# Mutational analysis of a minibinder designed against RsfS

The starting design was a 74-residue minibinder that laid two helices against its target, the ribosomal silencing factor RsfS from the FCB group of bacteria.

Target sequence: MTDQIPQTLEICTEILQSKKAEDLVMMDLREVSDFSDYFLICTANSGPHSRALADAVQEGMKAAGHPPWHIEGYQTQNWILYDFVDLVVHIFQAEARSFYGLERLWGDAPTRTFEEQSSLLESG

Starting binder sequence: MSREERERKRRELEELRASLALLKRLLRAAREAAARKRGASEKVREQAENLIDLLEKMIYDTKDRIREVEEELQ

In silico complex, binder last:
């Protein structure tokens, strides 16, 4: 049995972190849903930031050989969704993220948060 | 209709069909998850209903757009 994080998840996480996505969260759906293996959820602080995140994900994942099928939040524009088969990426603006509550709906899934800085070896 | 315009509409139709399939899968997953949350607080249930309502609207709009594009390609 192999306990490896998919390459798609690693790449997409790095892209979103590099573009300063806020409140980045990974949810492991493998034991709670047949929909997808993982959600990667983040917040954009503005419409332009949301577009920058989406463009970076699309370009970076395409360059890595994982072109997506994607859905923009049709007519609402506050939610952009990219499907990479075993990973679905959600880019929300803050109000939409709170209003739809995806994280609470699948709150029984194992969850990992990613802050901008992970190392705390100094002044712990 | 030009050949180029027809080809663009065929590509749009493919994208719309892929989006519809994804939205339907997500709606099914959201409904299953909401069923597991029946005993949850009113706020959690309301958030789930808001999500399901949005997905249903997106599916409806996508189906409507698919029909429009199919008619344009006749």
């Amino acid at each position: 049995m192999t306990d490896q994080i998919p390459q798609t998840l690693e790449i997409c996480t790095e892209i979103l972190q590099s573009k300063k996505a806020e409140d980045l969260v990974m949810m492991d759906l493998r034991e709670v849903s047949d929909f997808s293996d993982y959600f990667l959820i983040c917040t954009a602080n503005s419409g332009p930031h949301s577009r920058a995140l989406a463009d970076a994900v699309q370009e970076g994942m395409k360059a890595a050989g994982h072109p997506p099928w994607h859905i923009e939040g049709y007519q609402t524009q506050n939610w952009i969704l990219y499907d990479f088969v075993d990973l679905v990426v959600h880019i929300f603006q803050a109000e939409a993220r709170s209003f739809y509550g995806l994280e609470r709906l699948w709150g029984d899934a194992p969850t990992r948060t990613f802050e901008e800085q992970s190392s705390l070896l100094e002044s712990g | 209709m030009s050949r180029e315009e027809r080809e663009r509409k065929r590509r749009e139709l493919e994208e719309l069909r892929a989006s519809l399939a994804l939205l339907k899968r997500l709606l099914r997953a959201a409904r299953e998850a909401a069923a597991r949350k029946r005993g949850a607080s009113e706020k959690v249930r309301e958030q789930a209903e808001n999500l399901i309502d949005l997905l249903e609207k997106m599916i409806y709009d996508t189906k409507d757009r698919i029909r429009e594009v199919e008619e344009e390609l006749q």

On binder helix 1, Leu22, Arg25, Leu26 and Ala29 gathered around target Phe35, while Ala33 rested against target Leu105 and Trp106. On helix 2, Gln47 and Asn50 followed target residues Ser98 to Gly101, and Leu51 and Leu54 met target Trp79 and Tyr100.

All structures, gains, losses and neutral effects described here were computed, not measured. Mutations always refer to the binder, and each mutant was built from and compared with the running best.

## 1. p.Lys57Arg

Lys57, on binder helix 2, had no consistent target contact. Its replacement was predicted to be tolerated, without benefit, and was not kept. Arginine likewise found no stable partner, which probably explained the indifference.

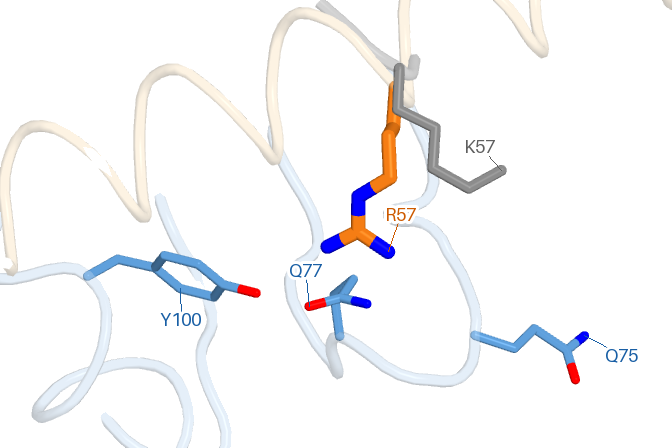
The p.Lys57Arg site, with the old side chain gray, the new one orange and target Gln75, Gln77 and Tyr100 blue. Throughout, dashed lines are the polar contacts of just the one model drawn; the description keeps to bonds found in a majority of the models.

## 2. p.Leu26Phe

Leu26, on binder helix 1, lay against target Phe35 and Trp79. The mutant was a better predicted binder and became the running best. Phenylalanine kept both contacts and reached target Leu81, His90 and Trp106, suggesting that its ring filled a largely aromatic pocket more completely.

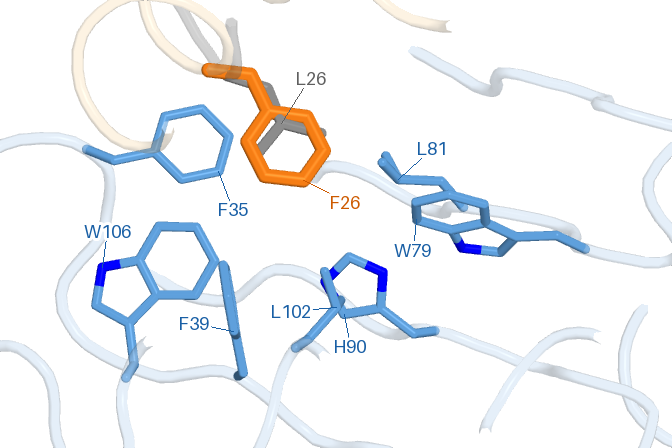
p.Leu26Phe among target Phe35, Trp79, Leu81, His90 and Trp106.

## 3. p.Ala33Ser and p.Leu51Tyr

Binder Ala33 touched target Leu105 and Trp106, and binder Leu51 touched target Trp79, Leu102 and Trp106. The pair was predicted to be severely damaging and was discarded. No reliable binding arrangement emerged. Added polarity or bulk at these hydrophobic sites may have been responsible.

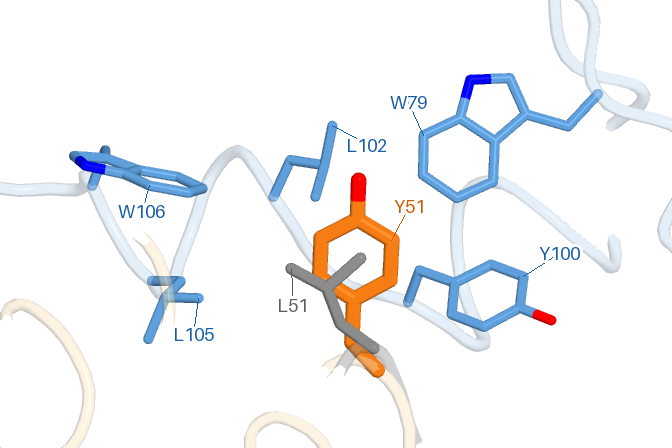
p.Leu51Tyr, overlaid on the earlier pose, near target Trp79, Leu102 and Trp106.

## 4. p.Ser19Ala

Ser19, on binder helix 1, hydrogen-bonded to target Glu72. The mutant was a much poorer predicted binder and was dropped. It could not be placed with confidence. Losing the hydroxyl may have mattered in this particular background, although one bond hardly explained so large an effect.

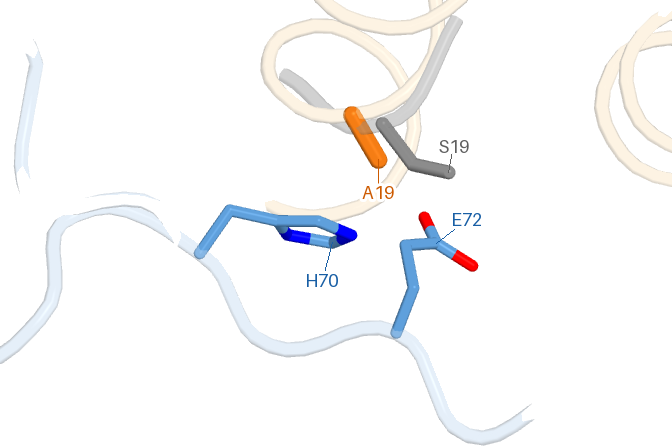
p.Ser19Ala, superposed on the earlier pose, beside target His70 and Glu72.

## 5. p.Ala18Gly and p.Leu22Arg

Binder Ala18 grazed target His70, while binder Leu22 contacted target Phe35 and Asp83. The modelled interface improved, and both mutations were carried forward. Arg22 formed a salt bridge with target Asp83, hydrogen-bonded to the backbone of target Phe35 and Val85, and lay against target Trp69, which Gly18 only brushed. Pairing the acidic residue with a positive charge was the likeliest benefit, though neither mutation was tested alone.

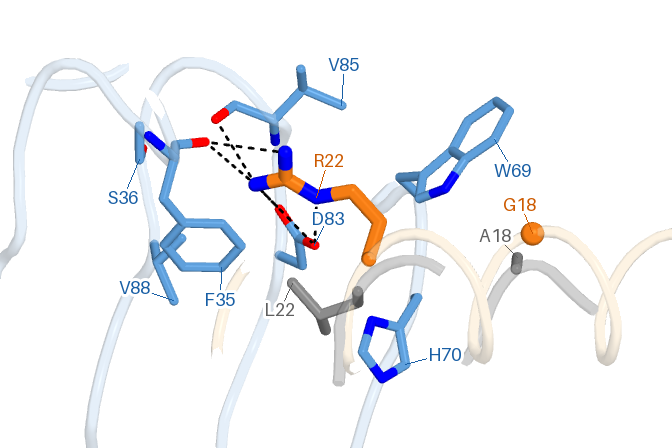
p.Leu22Arg and p.Ala18Gly with target Phe35, Trp69, Asp83 and Val85.

## 6. p.Arg22Ser, p.Phe26Gly and p.Lys43Gly

In the binder, Arg22 paired with target Asp83, Phe26 occupied the aromatic pocket, and Lys43 sat against the like-charged target Arg104. The combination was predicted to be highly damaging and was rejected. No dependable pose remained, plausibly because two well-connected side chains were removed together and glycines tend to destabilize helices.

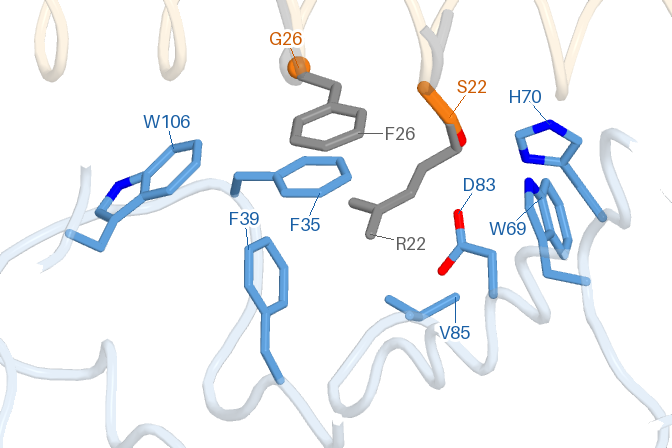
p.Arg22Ser and p.Phe26Gly, laid onto the earlier pose, with target Phe35, Asp83 and Trp106.

## 7. p.Ser19Trp, p.Ala33Met and p.Lys37Asp

Binder Ser19 now rested on target His70. Binder Ala33 and Lys37 both touched target Leu105, the former also meeting target Trp106. The modelled interface deteriorated, and the mutant was set aside. Trp19 hydrogen-bonded to target His70 and reached target Glu72 and Leu81, and Met33 kept alanine's partners. However, Asp37 disengaged and binder Phe26 lost target Trp79, losses that may have outweighed the gains.

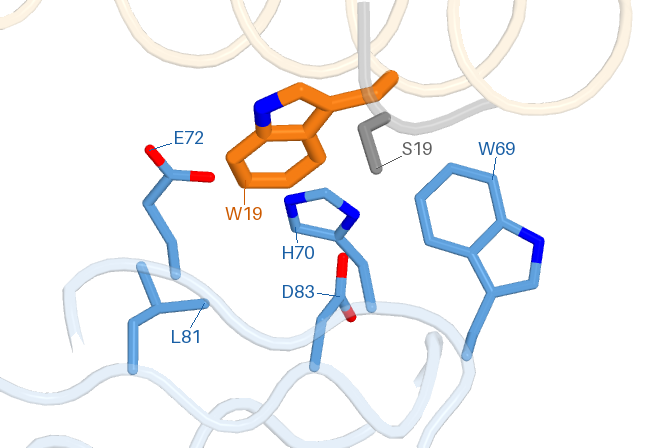
p.Ser19Trp near target His70, Glu72 and Leu81.

## 8. p.Ala30Gln and p.Ala33Ile

Both binder alanines faced target Leu105 and Trp106, with Ala30 making only light contact. This mutant was a far poorer predicted binder and was not retained. Gln30 hydrogen-bonded to target Trp106 and Ile33 kept both neighbours, but binder Arg36 lost its salt bridge to target Asp108, and binder Asn50 its bond to the target Phe99 backbone. The extra bulk may have shifted the helices.

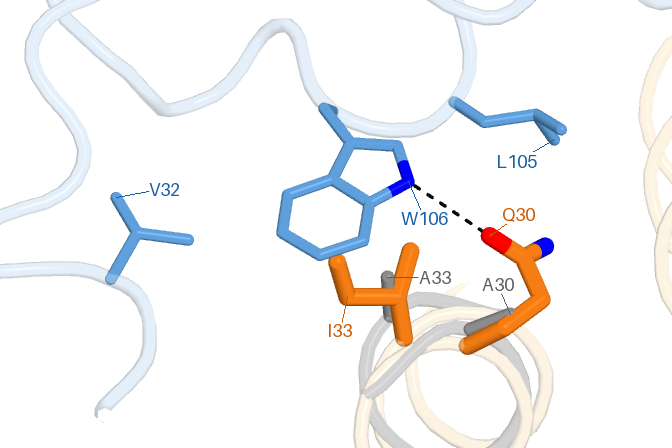
p.Ala33Ile and p.Ala30Gln facing target Val32, Leu105 and Trp106.

## 9. p.Lys24Glu and p.Gln47Asn

Binder Lys24 had no lasting target contact. Binder Gln47 lay on target Tyr100 and Gly101 and hydrogen-bonded to target Arg104 and the Ser98 backbone. The pair was predicted to be advantageous and entered the running best. Glu24 stayed unengaged, whereas Asn47 preserved glutamine's contacts and added a bond to the target Phe99 backbone. The shorter amide may have fitted better, although its effect was not isolated.

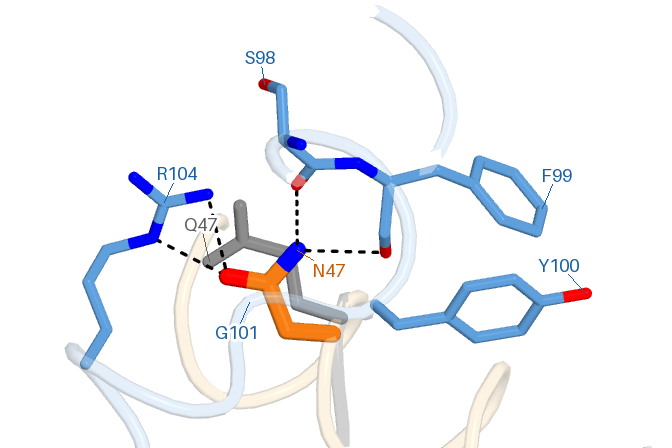
p.Gln47Asn alongside target Ser98, Phe99 and Arg104.

## 10. p.Ser19Phe

Binder Ser19 contacted target His70. Phenylalanine here gave a poorer predicted binder, so serine stayed. The ring merely skimmed target Trp69, and binder Phe26 again lost target Trp79. As with tryptophan, bulk at position 19 appeared to disturb packing in the pocket.

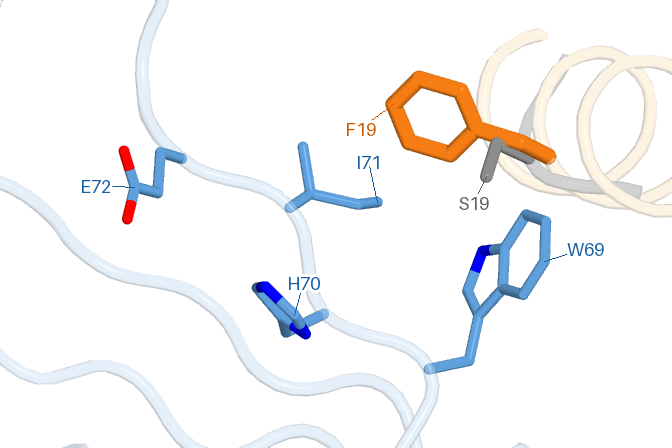
p.Ser19Phe beside target Trp69, His70 and Glu72.

## 11. p.Arg25Asn

Binder Arg25 leaned on target Phe35. The modelled interface was essentially unchanged, and the running best stood. Asparagine maintained that contact, suggesting that a long, charged side chain was unnecessary here.

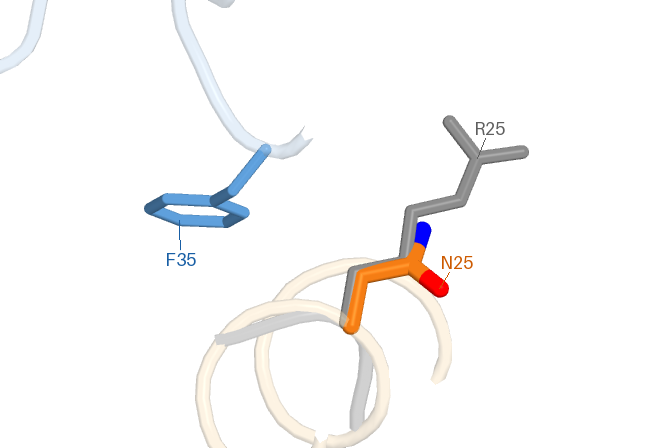
p.Arg25Asn next to target Phe35.

## 12. p.Ala48Val and p.Asn50Val

On binder helix 2, Ala48 touched target Leu105, while Asn50 contacted target Phe99 and Tyr100 and hydrogen-bonded to the former's backbone. The mutations were predicted to be strongly damaging and were discarded. The binder's placement became uncertain. Valine's side chain cannot hydrogen-bond and its branching suits helices poorly, either of which could have contributed.

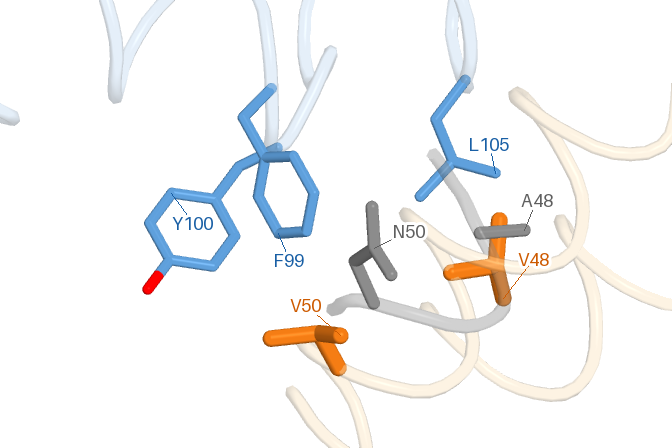
p.Asn50Val and p.Ala48Val with target Phe99, Tyr100 and Leu105.

## 13. p.Ser19Ala, p.Lys43Glu and p.Leu54His

In the binder, Ser19 touched target His70, Lys43 adjoined target Arg104, and Leu54 met target Trp79 and Tyr100. The modelled interface improved, and all three mutations were kept. Glu43 replaced a like-charge pairing with a salt bridge to target Arg104, and His54 added a hydrogen bond to target Tyr100. Ala19 stayed on target His70, while the binder Gly18 backbone bonded to target Trp69. Any of these could have helped. In contrast to mutant 4, the serine had no bond to target Glu72 to lose, perhaps explaining why alanine was now accommodated.

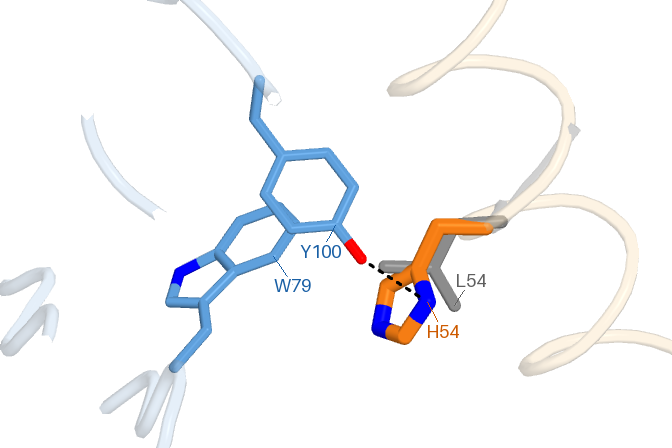
p.Leu54His against target Trp79 and Tyr100.

## 14. p.Asn47Met

Binder Asn47 hydrogen-bonded to target Arg104 and the backbone of target Ser98 and Phe99. Methionine was predicted to be tolerated but was not adopted. It lost those bonds and lay against target Gly101 and Arg104, so packing apparently could substitute for polar contacts.

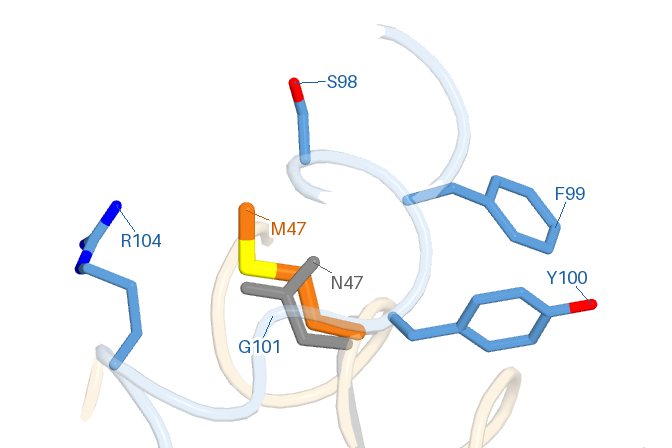
p.Asn47Met near target Ser98, Phe99, Gly101 and Arg104.

## 15. p.Ala19Ser and p.His54Leu

Binder Ala19 touched target His70, and binder His54 engaged target Trp79 and Tyr100. Reverting both produced a poorer predicted binder, which was dropped. Ser19 gained a hydrogen bond to target His70, but the bonds to target Tyr100 and Trp69 disappeared. Because binder Glu43 remained, at least one of its companion mutations in mutant 13 had probably contributed.

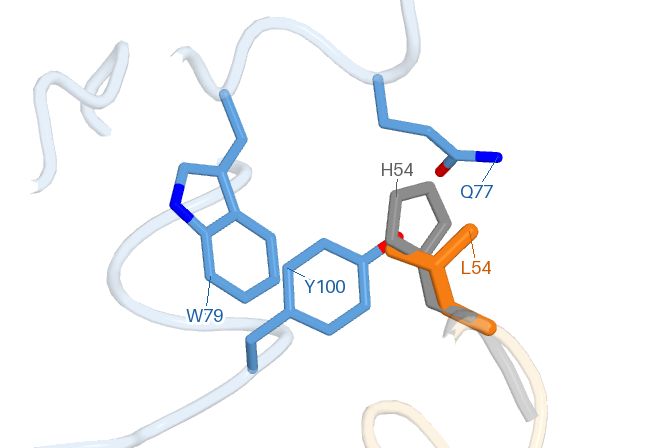
p.His54Leu with target Gln77, Trp79 and Tyr100.

## 16. p.Ala29Arg and p.Ala30Leu

Binder Ala29 sat on target Phe35, and binder Ala30 lightly touched target Leu105 and Trp106. The modelled interface deteriorated sharply, and both alanines were retained. Arg29 formed a salt bridge with target Asp34 and Leu30 met target Trp106, but binder Gly18, Arg22 and Arg36 each lost a hydrogen bond. Larger side chains may have displaced helix 1.

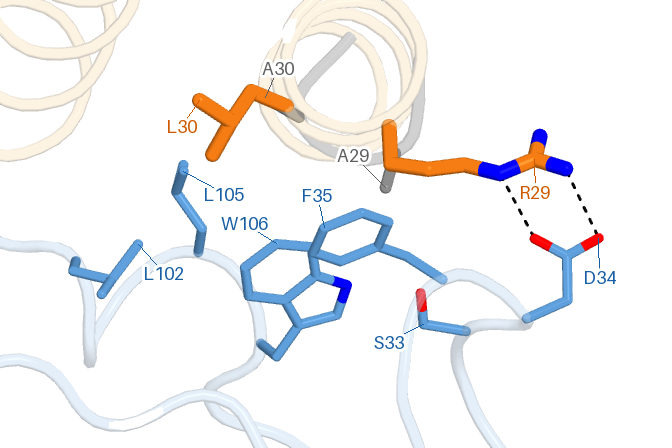
p.Ala29Arg and p.Ala30Leu near target Asp34, Phe35 and Trp106.

## 17. p.Lys37Trp, p.Glu43Asp and p.His54Gly

In the binder, Lys37 touched target Leu105, Glu43 paired with target Arg104, and His54 contacted target Trp79 and Tyr100. The mutant was a comparable predicted binder and did not replace the running best. Asp43 and Gly54 kept only marginal contacts, but Trp37 bonded to the target Leu105 backbone and binder Leu51 reached target Tyr100. Gains and losses may have cancelled.

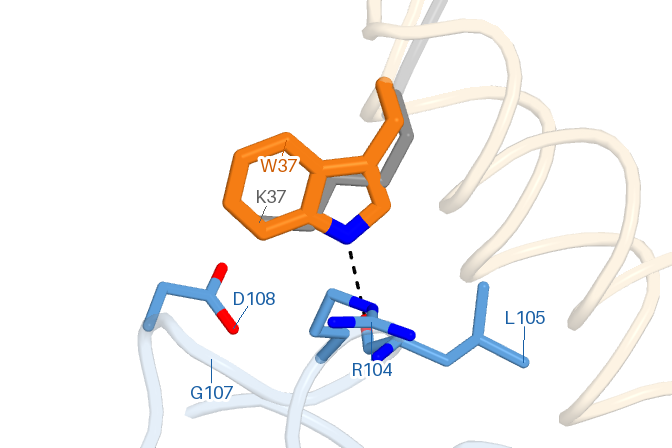
p.Lys37Trp beside target Arg104, Leu105 and Asp108.

## Final design and predicted preferences

Mutant 13 was the overall best, a far better predicted binder than the starting design, with a confidently modelled interface. It carried p.Ala18Gly, p.Ser19Ala, p.Leu22Arg, p.Lys24Glu, p.Leu26Phe, p.Lys43Glu, p.Gln47Asn and p.Leu54His.

Final binder sequence: MSREERERKRRELEELRGALARLERFLRAAREAAARKRGASEEVRENAENLIDHLEKMIYDTKDRIREVEEELQ

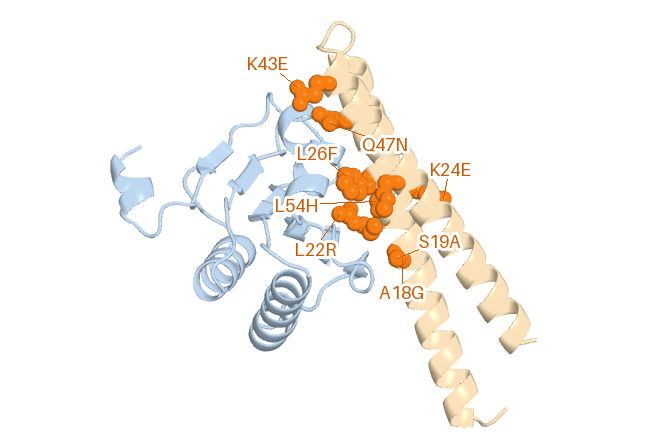
The final complex, with the target pale blue, the binder pale orange and side chains that differ from the start as orange spheres.

On binder helix 1, the predictions favored phenylalanine at position 26, in the pocket lined by target Phe35, Trp79 and Trp106; this was the only gain traced to a single mutation. They also favored arginine at 22, opposite target Asp83, introduced together with glycine at 18. On helix 2, the preferred design placed leucine at 51 on the hydrophobic surface, asparagine at 50 by the target Phe99 backbone, glutamate at 43 by target Arg104 and histidine at 54 by target Tyr100, though the last two were replaceable in one combination. Binder positions 25, 47 and 57 accepted alternatives.

The predictions disfavored aromatic bulk at binder position 19 and combinations that stripped positions 22 and 26, replaced Asn50 or Leu51, or enlarged the alanines at 29, 30, 33 or 48. Small side chains remained the safer choice at those alanine sites, even where larger ones offered new contacts.